Reshaping a nanobody against a plasmid maintenance killer protein

The nanobody studied here covers a largely helical surface of a plasmid maintenance system killer protein from Bacteroidota. On this surface, a tryptophan and an isoleucine lie among polar and positively charged side chains.

Target sequence: MEITFNDQELADLYEGKKVKNKLFRSNPQLVKQFIKAVNWLRSANKIEQLYQINSLNYEKLVGDWAGYSSVRINSKYRLIFKEIVSDKEPFDVLLIAIKEISNHYK

Starting nanobody sequence: EVQLVESGGGLVQPGGSLTLSCAASGFTFSDYWMAWYRQAPGKKRELVAGVQNDGDSIYMDSVKGRFTISRDNAKNSVYLQMNSLRAEDTAVYYCAAWRPRLYGSWYWGQGTLVTVSS

A model of the two together, with the target as the first chain:
């Protein structure tokens, strides 16, 4: 699947550029786990495969976050993203727009 | 020039085994994530198994426990050991490589056919 970032800092982080955010600069393991999660998202050809990648713990969000999805980065953080569906091959998801890294989980 | 060359496909009976190999050249192999995909007739291409440049691997539920992906960075090769083969495993199997942290850097092999039939 194709990946894009709504947050330039997350795009820079993924691409190996320096970022100012103290959370990332002081936590290289979080950065490694973030990159790994994004790369597993890239490996899937269709959204249904994300449910089969158990380490991702893929979820569709509800309520105020309806239309967003999440995958696990680690025990504390999840990656929040929006799925942009295309009518072209690969058919189910053409682009994943990464919105944020969230610490809703401990 | 980047090349991924698959081998080891063939005709096998149900319950049999095959080892697929993918020899890579033209890039720094240890920097790339490697994966096996398959495409059955009339179906979309799907991920089967992947292995990261640090050796971590993942499997789709349909092949977990039966298939093993591995890589040998010294030989620039990735393997798929397929055991307990079933008719639904019949497909063209593709080796793929992409560089973490770079967009649009996907490389694909030509594919190798696996047929599971009596």
């Amino acid at each position: 699947m194709e990946i894009t970032f709504n947050d330039q800092e997350l795009a820079d982080l993924y691409e190996g550029k320096k970022v100012k955010n103290k959370l990332f600069r002081s936590n290289p393991q979080l950065v490694k786990q973030f990159i790994k999660a994004v790369n597993w998202l890239r490996s899937a050809n269709k959204i249904e495969q994300l449910y089969q990648i158990n380490s991702l713990n893929y979820e569709k969000l509800v309520g105020d976050w309806a239309g967003y999805s999440s995958v696990r980065i680690n025990s504390k953080y999840r990656l929040i993203f929006k799925e942009i569906v295309s009518d072209k091959e690969p058919f189910d998801v053409l682009l994943i727009a990464i919105k944020e890294i969230s610490n809703h989980y401990k | 020039e980047v090349q991924l060359v698959e081998s080891g496909g063939g005709l096998v009976q149900p319950g049999g085994s095959l080892t697929l190999s993918c020899a890579a050249s033209g890039f720094t192999f240890s920097d790339y994530w490697m994966a096996w995909y398959r495409q059955a007739p009339g179906k979309k291409r799907e991920l089967v198994a992947g292995v990261q440049n640090d050796g971590d691997s993942i499997y789709m539920d349909s092949v977990k426990g039966r298939f093993t992906i591995s890589r040998d960075n010294a030989k620039n090769s990735v393997y798929l050991q397929m055991n307990s083969l079933r008719a639904e495993d019949t497909a063209v199997y593709y080796c793929a490589a992409w560089r973490p942290r770079l967009y649009g850097s996907w490389y694909w092999g030509q594919g190798t056919l696996v047929t599971v039939s009596s």

Every structure and binding outcome below is computed, and none is measured. Residues are numbered sequentially along each chain, not by an antibody scheme. Each step makes substitutions in the nanobody, starting from the running best and being compared with it.

What does N53D do in CDR2, where Asn53 has no lasting contact with the target? Predicted affinity is essentially unchanged, so the starting design remains the running best. Asp53 also stays clear of the target, which probably explains why its charge matters little.

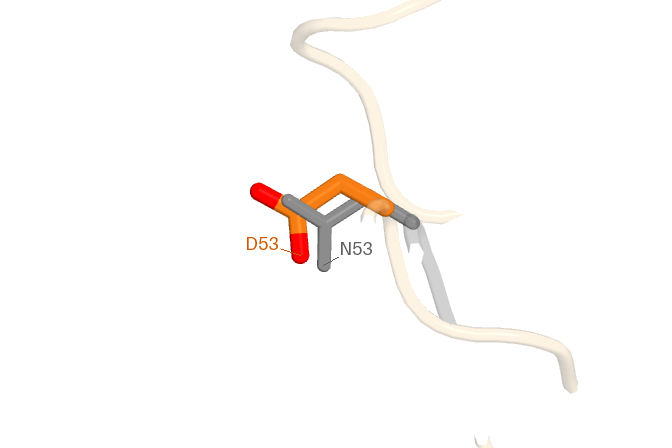
N53D is shown with the old side chain gray and the new one orange; target residues, blue in close-ups, are too distant to appear. In every panel, a dashed line is a polar contact in that particular model; a bond that most other predictions lack is treated as absent in the text.

Its neighbor Asp54 forms a salt bridge with target Lys36; how does D54W fare? It is predicted to impair binding and is dropped. The variant cannot be placed reliably on the target, plausibly because tryptophan offers the lysine no negative charge.

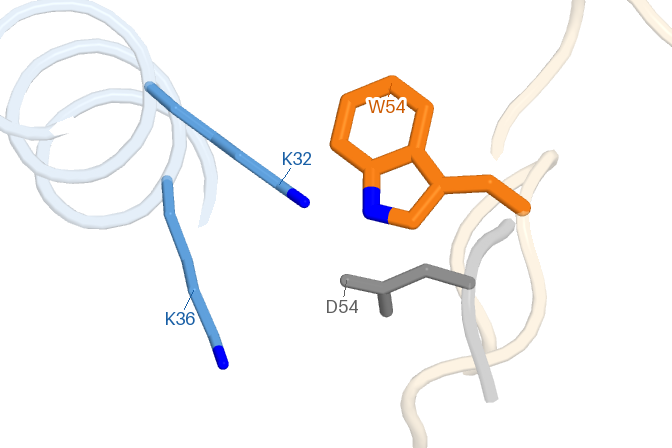
D54W is shown with target Lys32 and Lys36.

What follows from W98F/G104P in CDR3, where Trp98 rests against target Arg42 and Ser43 and Gly104 grazes that arginine? Predicted affinity is much higher, and both substitutions are kept. Neither new residue touches the target consistently, but binder Gln52 gains hydrogen bonds to target Asn39 and the Lys36 backbone, while binder Trp33 trades target Trp40 for Arg42. A smaller ring and a stiffer loop may let the nanobody settle differently, though the two effects cannot be separated.

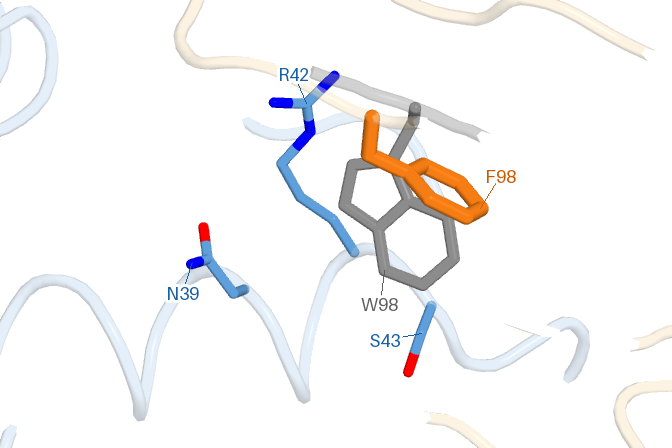
W98F is shown with target Asn39, Arg42 and Ser43.

In CDR1, Trp33 now lies against target Asn39 and Arg42 and hydrogen-bonds to the Asn39 backbone. What does W33Q do? It is predicted to improve binding and joins the running best. Gln33 contacts target Asn39 and Trp40 and hydrogen-bonds to Ser43, while binder Phe98 and Trp106 gain packing against the target. A slimmer, polar side chain seems to suit this partly polar stretch of helix.

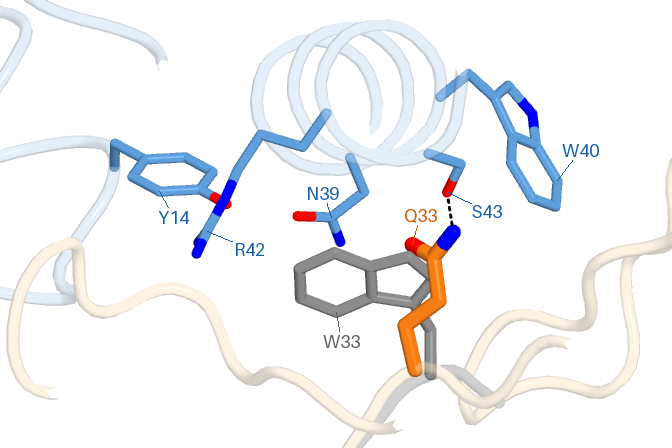
W33Q is shown with target Asn39, Trp40, Arg42 and Ser43.

What about S57T, at a CDR2 serine that only brushes target Trp40? Predicted affinity stays about level, and serine is retained. Thr57 is just as peripheral. Binder Gln33 loses its contacts with target Trp40 and Ser43, suggesting that these are not decisive.

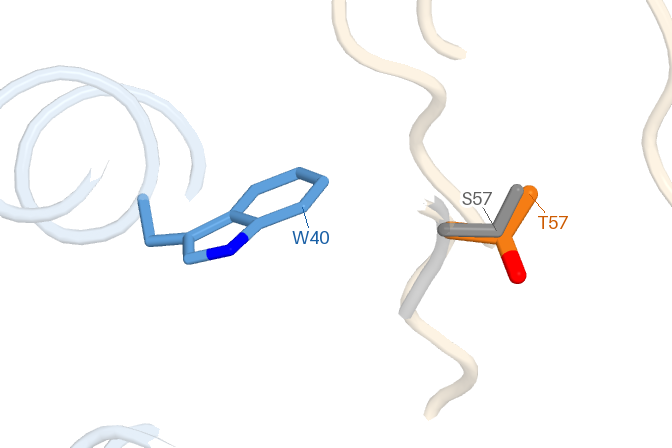
S57T is shown with target Trp40.

Leu102 in CDR3 nestles against target Ile3, Phe5 and Tyr14, and its backbone hydrogen-bonds to Glu15. How does L102Y compare? Predicted affinity is lower, so leucine stays. Tyr102 exchanges those contacts for a backbone hydrogen bond to target Arg42, and binder Arg99 loses its own bond to that residue. The larger, more polar ring may fit the hydrophobic patch poorly.

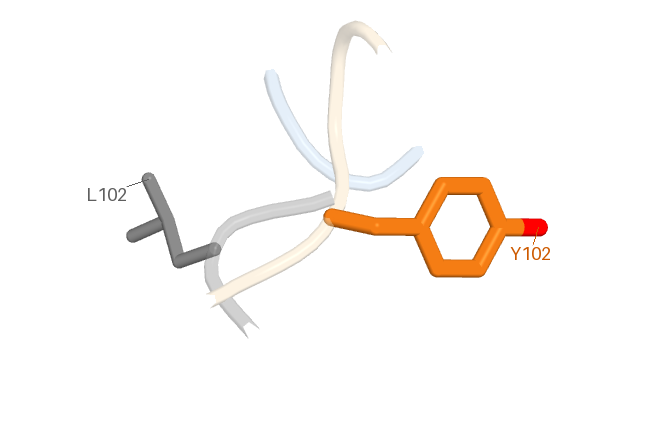
L102Y is shown with the old binder laid onto the new pose.

What happens with I58F/S105K, given that Ile58 in CDR2 sits against target Trp40 and Ile53, and Ser105 in CDR3 skims target Arg42? The pair is predicted to impair binding severely and is discarded. Phe58 meets target Trp40 and Ser43, Lys105 finds no stable partner, and binder Gln33 and Gln52 lose interactions with target Asn39. That disturbance may be the cost, but either substitution could cause it.

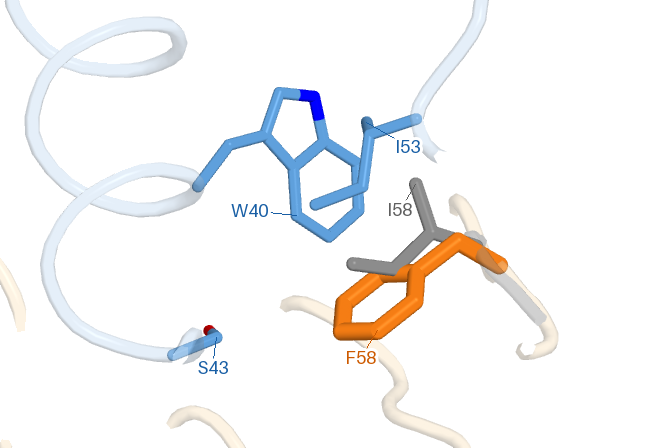
I58F is shown with target Trp40, Ser43 and Ile53.

And I58F/P100A, which changes the same isoleucine along with a CDR3 proline lying against target Tyr14 and Ile35? Predicted affinity is much lower, and neither is kept. Phe58 touches target Trp40, Ser43 and Ile53, while Ala100 retains only Tyr14. Binder Gln33 again loses contacts. Phenylalanine may be awkward among these neighbors, although lost proline rigidity could also contribute.

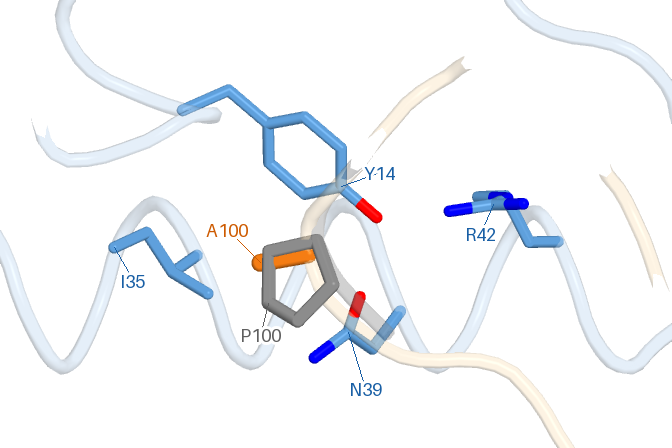
P100A is shown with target Tyr14, Ile35, Asn39 and Arg42.

How does Q52D/I58L/Y103G/W106T fare? Binder Gln52 in CDR2 contacts target Lys36, Asn39 and Trp40, and binder Ile58 contacts target Trp40 and Ile53. In CDR3, Tyr103 has no regular partner, and Trp106 leans on target Arg42 and Phe91. The set is predicted to impair binding and is left behind. In a shifted pose, Asp52 forms a salt bridge with target Lys36, Leu58 adds target Gln49, Gly103 stays free, and Thr106 hydrogen-bonds to target Arg42. These reasonable contacts do not explain the decline.

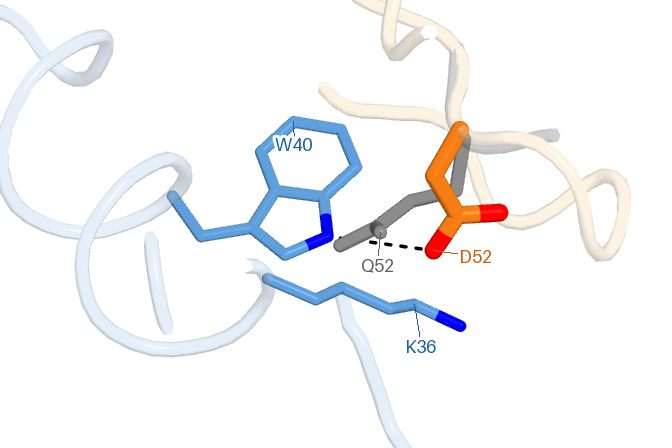
Q52D is shown with target Lys36 and Trp40, the old binder laid onto the new pose.

What if D54A puts a small residue in place of the aspartate paired with target Lys36? Predicted affinity is far lower, so Asp54 stays. No dependable binding pose emerges. Since both a large and a small neutral replacement do harm, the lost salt bridge is a likelier cause than crowding.

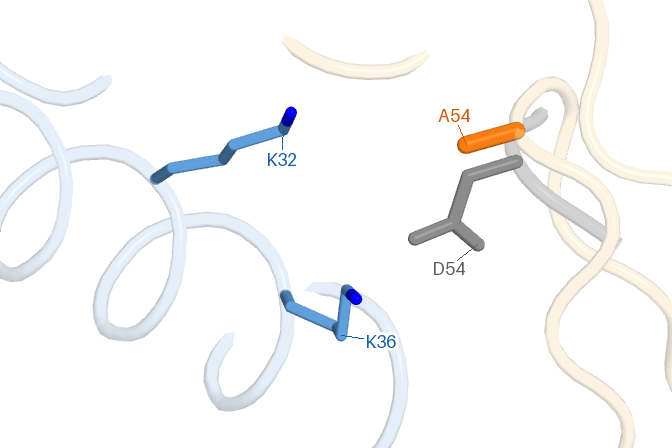
D54A is shown with target Lys32 and Lys36.

What comes of rewriting CDR3 with R99L/P100A/R101G/L102V? Both arginines hydrogen-bond through their backbones to target Arg42, while Pro100 and Leu102 cover the patch around target Tyr14. This step is predicted to impair binding and is not adopted. Ala100 still meets target Tyr14, but Leu99 and Gly101 scarcely reach the target and Val102 has no persistent contact. The loop appears to loosen, with no single substitution clearly responsible.

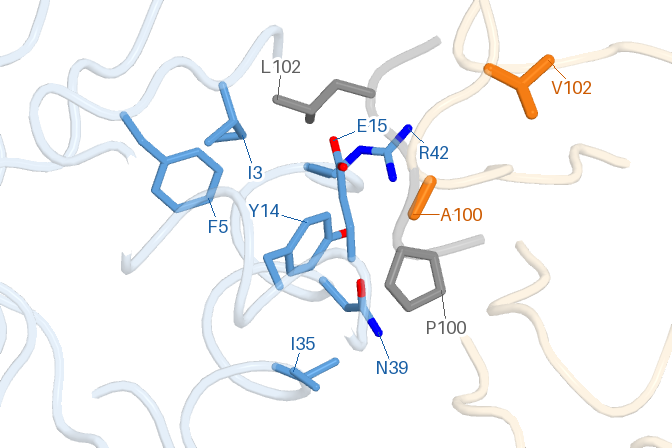
P100A/L102V is shown with target residues including Phe5, Tyr14, Ile35 and Arg42.

What does Q52D/S57T/P100A/L102Y do? Binder Gln52 hydrogen-bonds to target Asn39 and the Lys36 backbone, Ser57 grazes target Trp40, and Pro100 and Leu102 share target Tyr14. Predicted affinity is sharply lower, leaving the running best unchanged. Asp52 pairs with target Lys36, but Thr57 and Ala100 make little contact, and Tyr102 again leaves the hydrophobic patch for target Arg42. L102Y probably contributes, given its effect alone.

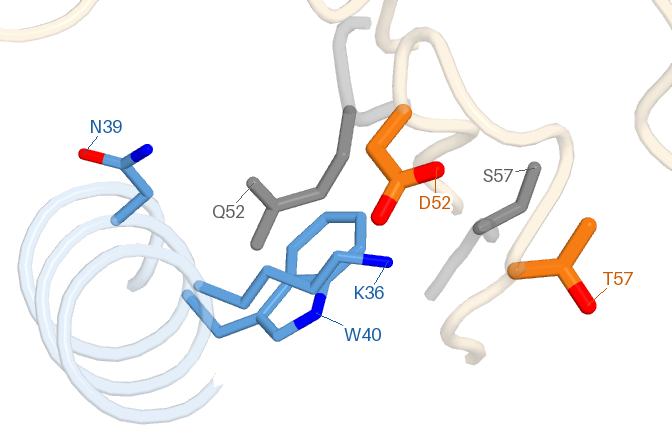
Q52D/S57T is shown with target Lys36, Asn39 and Trp40.

How does D56L/S57G/I58F/L102A compare? Asp56 in CDR2 forms a salt bridge with target Lys36, Ser57 and Ile58 lie by target Trp40, and Leu102 covers target Ile3, Phe5 and Tyr14. The combination is predicted to impair binding greatly and is rejected. Its pose is too uncertain to assign contacts. Removing a charge pair and trimming a hydrophobic contact together may cost too much.

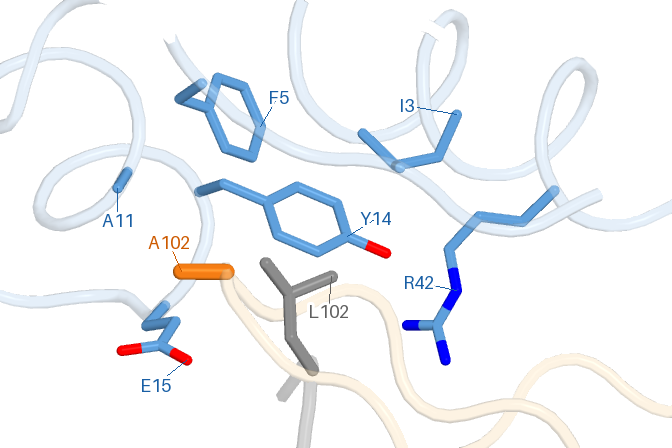
L102A is shown on the earlier design's pose with target residues including Ile3, Phe5 and Tyr14.

What about Q52D/D56K/I58F/W106T? Binder Gln52 and Asp56 both engage target Lys36, Ile58 spans target Trp40 and Ile53, and Trp106 meets target Arg42 and Phe91. Predicted affinity is higher, and all four enter the running best. Asp52 forms a salt bridge with target Lys36 as Lys56 disengages, Phe58 keeps the isoleucine's partners, and Thr106 hydrogen-bonds to target Arg42. Binder Gln33 also gains target Lys36, and binder Phe98 gains target Trp40. The acid at 52 may take over from the one at 56. Three of these substitutions appeared in unfavorable sets, so their value seems to depend on context.

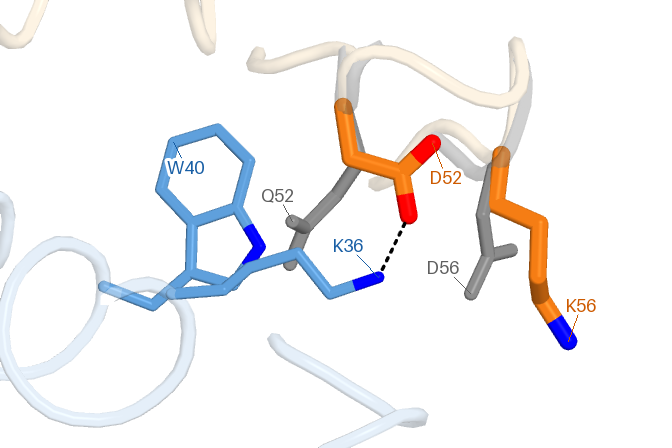
Q52D/D56K is shown with target Lys36 and Trp40, the old binder laid onto the new pose.

What follows from D52T/F58L/R101F/L102T? Asp52 pairs with target Lys36, Phe58 covers target Trp40 and Ile53, and Arg101 and Leu102 now only brush target Glu15. Predicted affinity is much lower, and the set is dropped. No trustworthy pose is found. Losing the acid at 52, with none left at 56, is one possible cause.

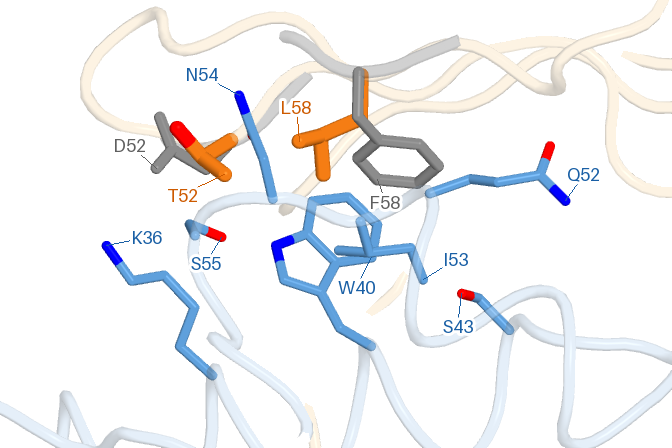
D52T/F58L is shown on the earlier design's pose with target residues including Lys36, Trp40 and Ile53.

How does D54E/F58P/Y59K/S105R fare? Asp54 pairs with target Lys36, Phe58 rests on target Trp40 and Ile53, Tyr59 in CDR2 grazes target Gln52, and Ser105 skims target Arg42. The step is predicted to impair binding strongly and is not kept. Glu54 and Pro58 retain the old partners, while the backbones of Lys59 and Arg105 bond to target Asn54 and Arg42, respectively. However, binder Gln33 loses its hydrogen bonds to target Lys36 and Asn39. A longer acid or a proline may distort the central fit.

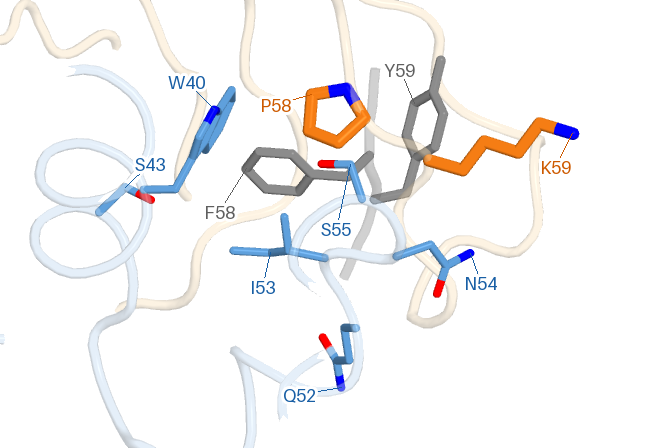
F58P/Y59K is shown with target residues including Trp40, Gln52, Ile53 and Asn54.

The best design overall carries W33Q/Q52D/D56K/I58F/W98F/G104P/W106T, and its predicted affinity is much higher than that of the start.

Final sequence: EVQLVESGGGLVQPGGSLTLSCAASGFTFSDYQMAWYRQAPGKKRELVAGVDNDGKSFYMDSVKGRFTISRDNAKNSVYLQMNSLRAEDTAVYYCAAFRPRLYPSTYWGQGTLVTVSS

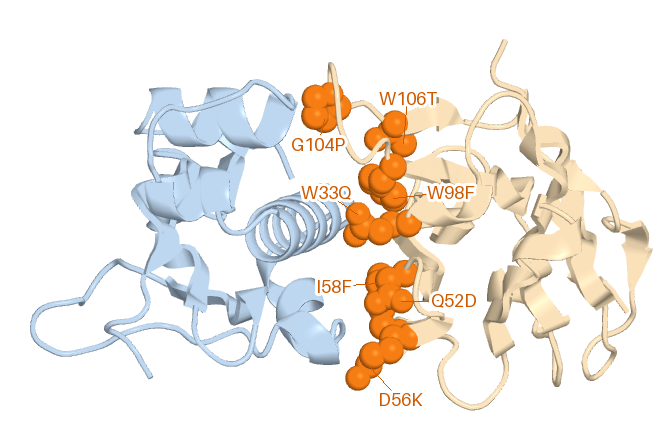
The final complex shows the target in pale blue, the binder in pale orange and the changed side chains as orange spheres.

The predictions favor a binder centered on the target helix running from Lys36 to Ser43. Aspartates at binder positions 52 and 54 pair with target Lys36, with the clearest evidence for 54. Glutamine is preferred to tryptophan at 33, beside target Asn39. Phenylalanines at 58 and 98 meet target Trp40, and Thr106 bonds to target Arg42, although these, like Pro104, were favored only in combinations. Framework residues Tyr37, Arg45, Leu47, Met60 and Asp61 complete the interface but were never varied. The predictions argue against removing the acid at 54, placing tyrosine at 102, or assuming that a substitution such as I58F behaves alike in every setting.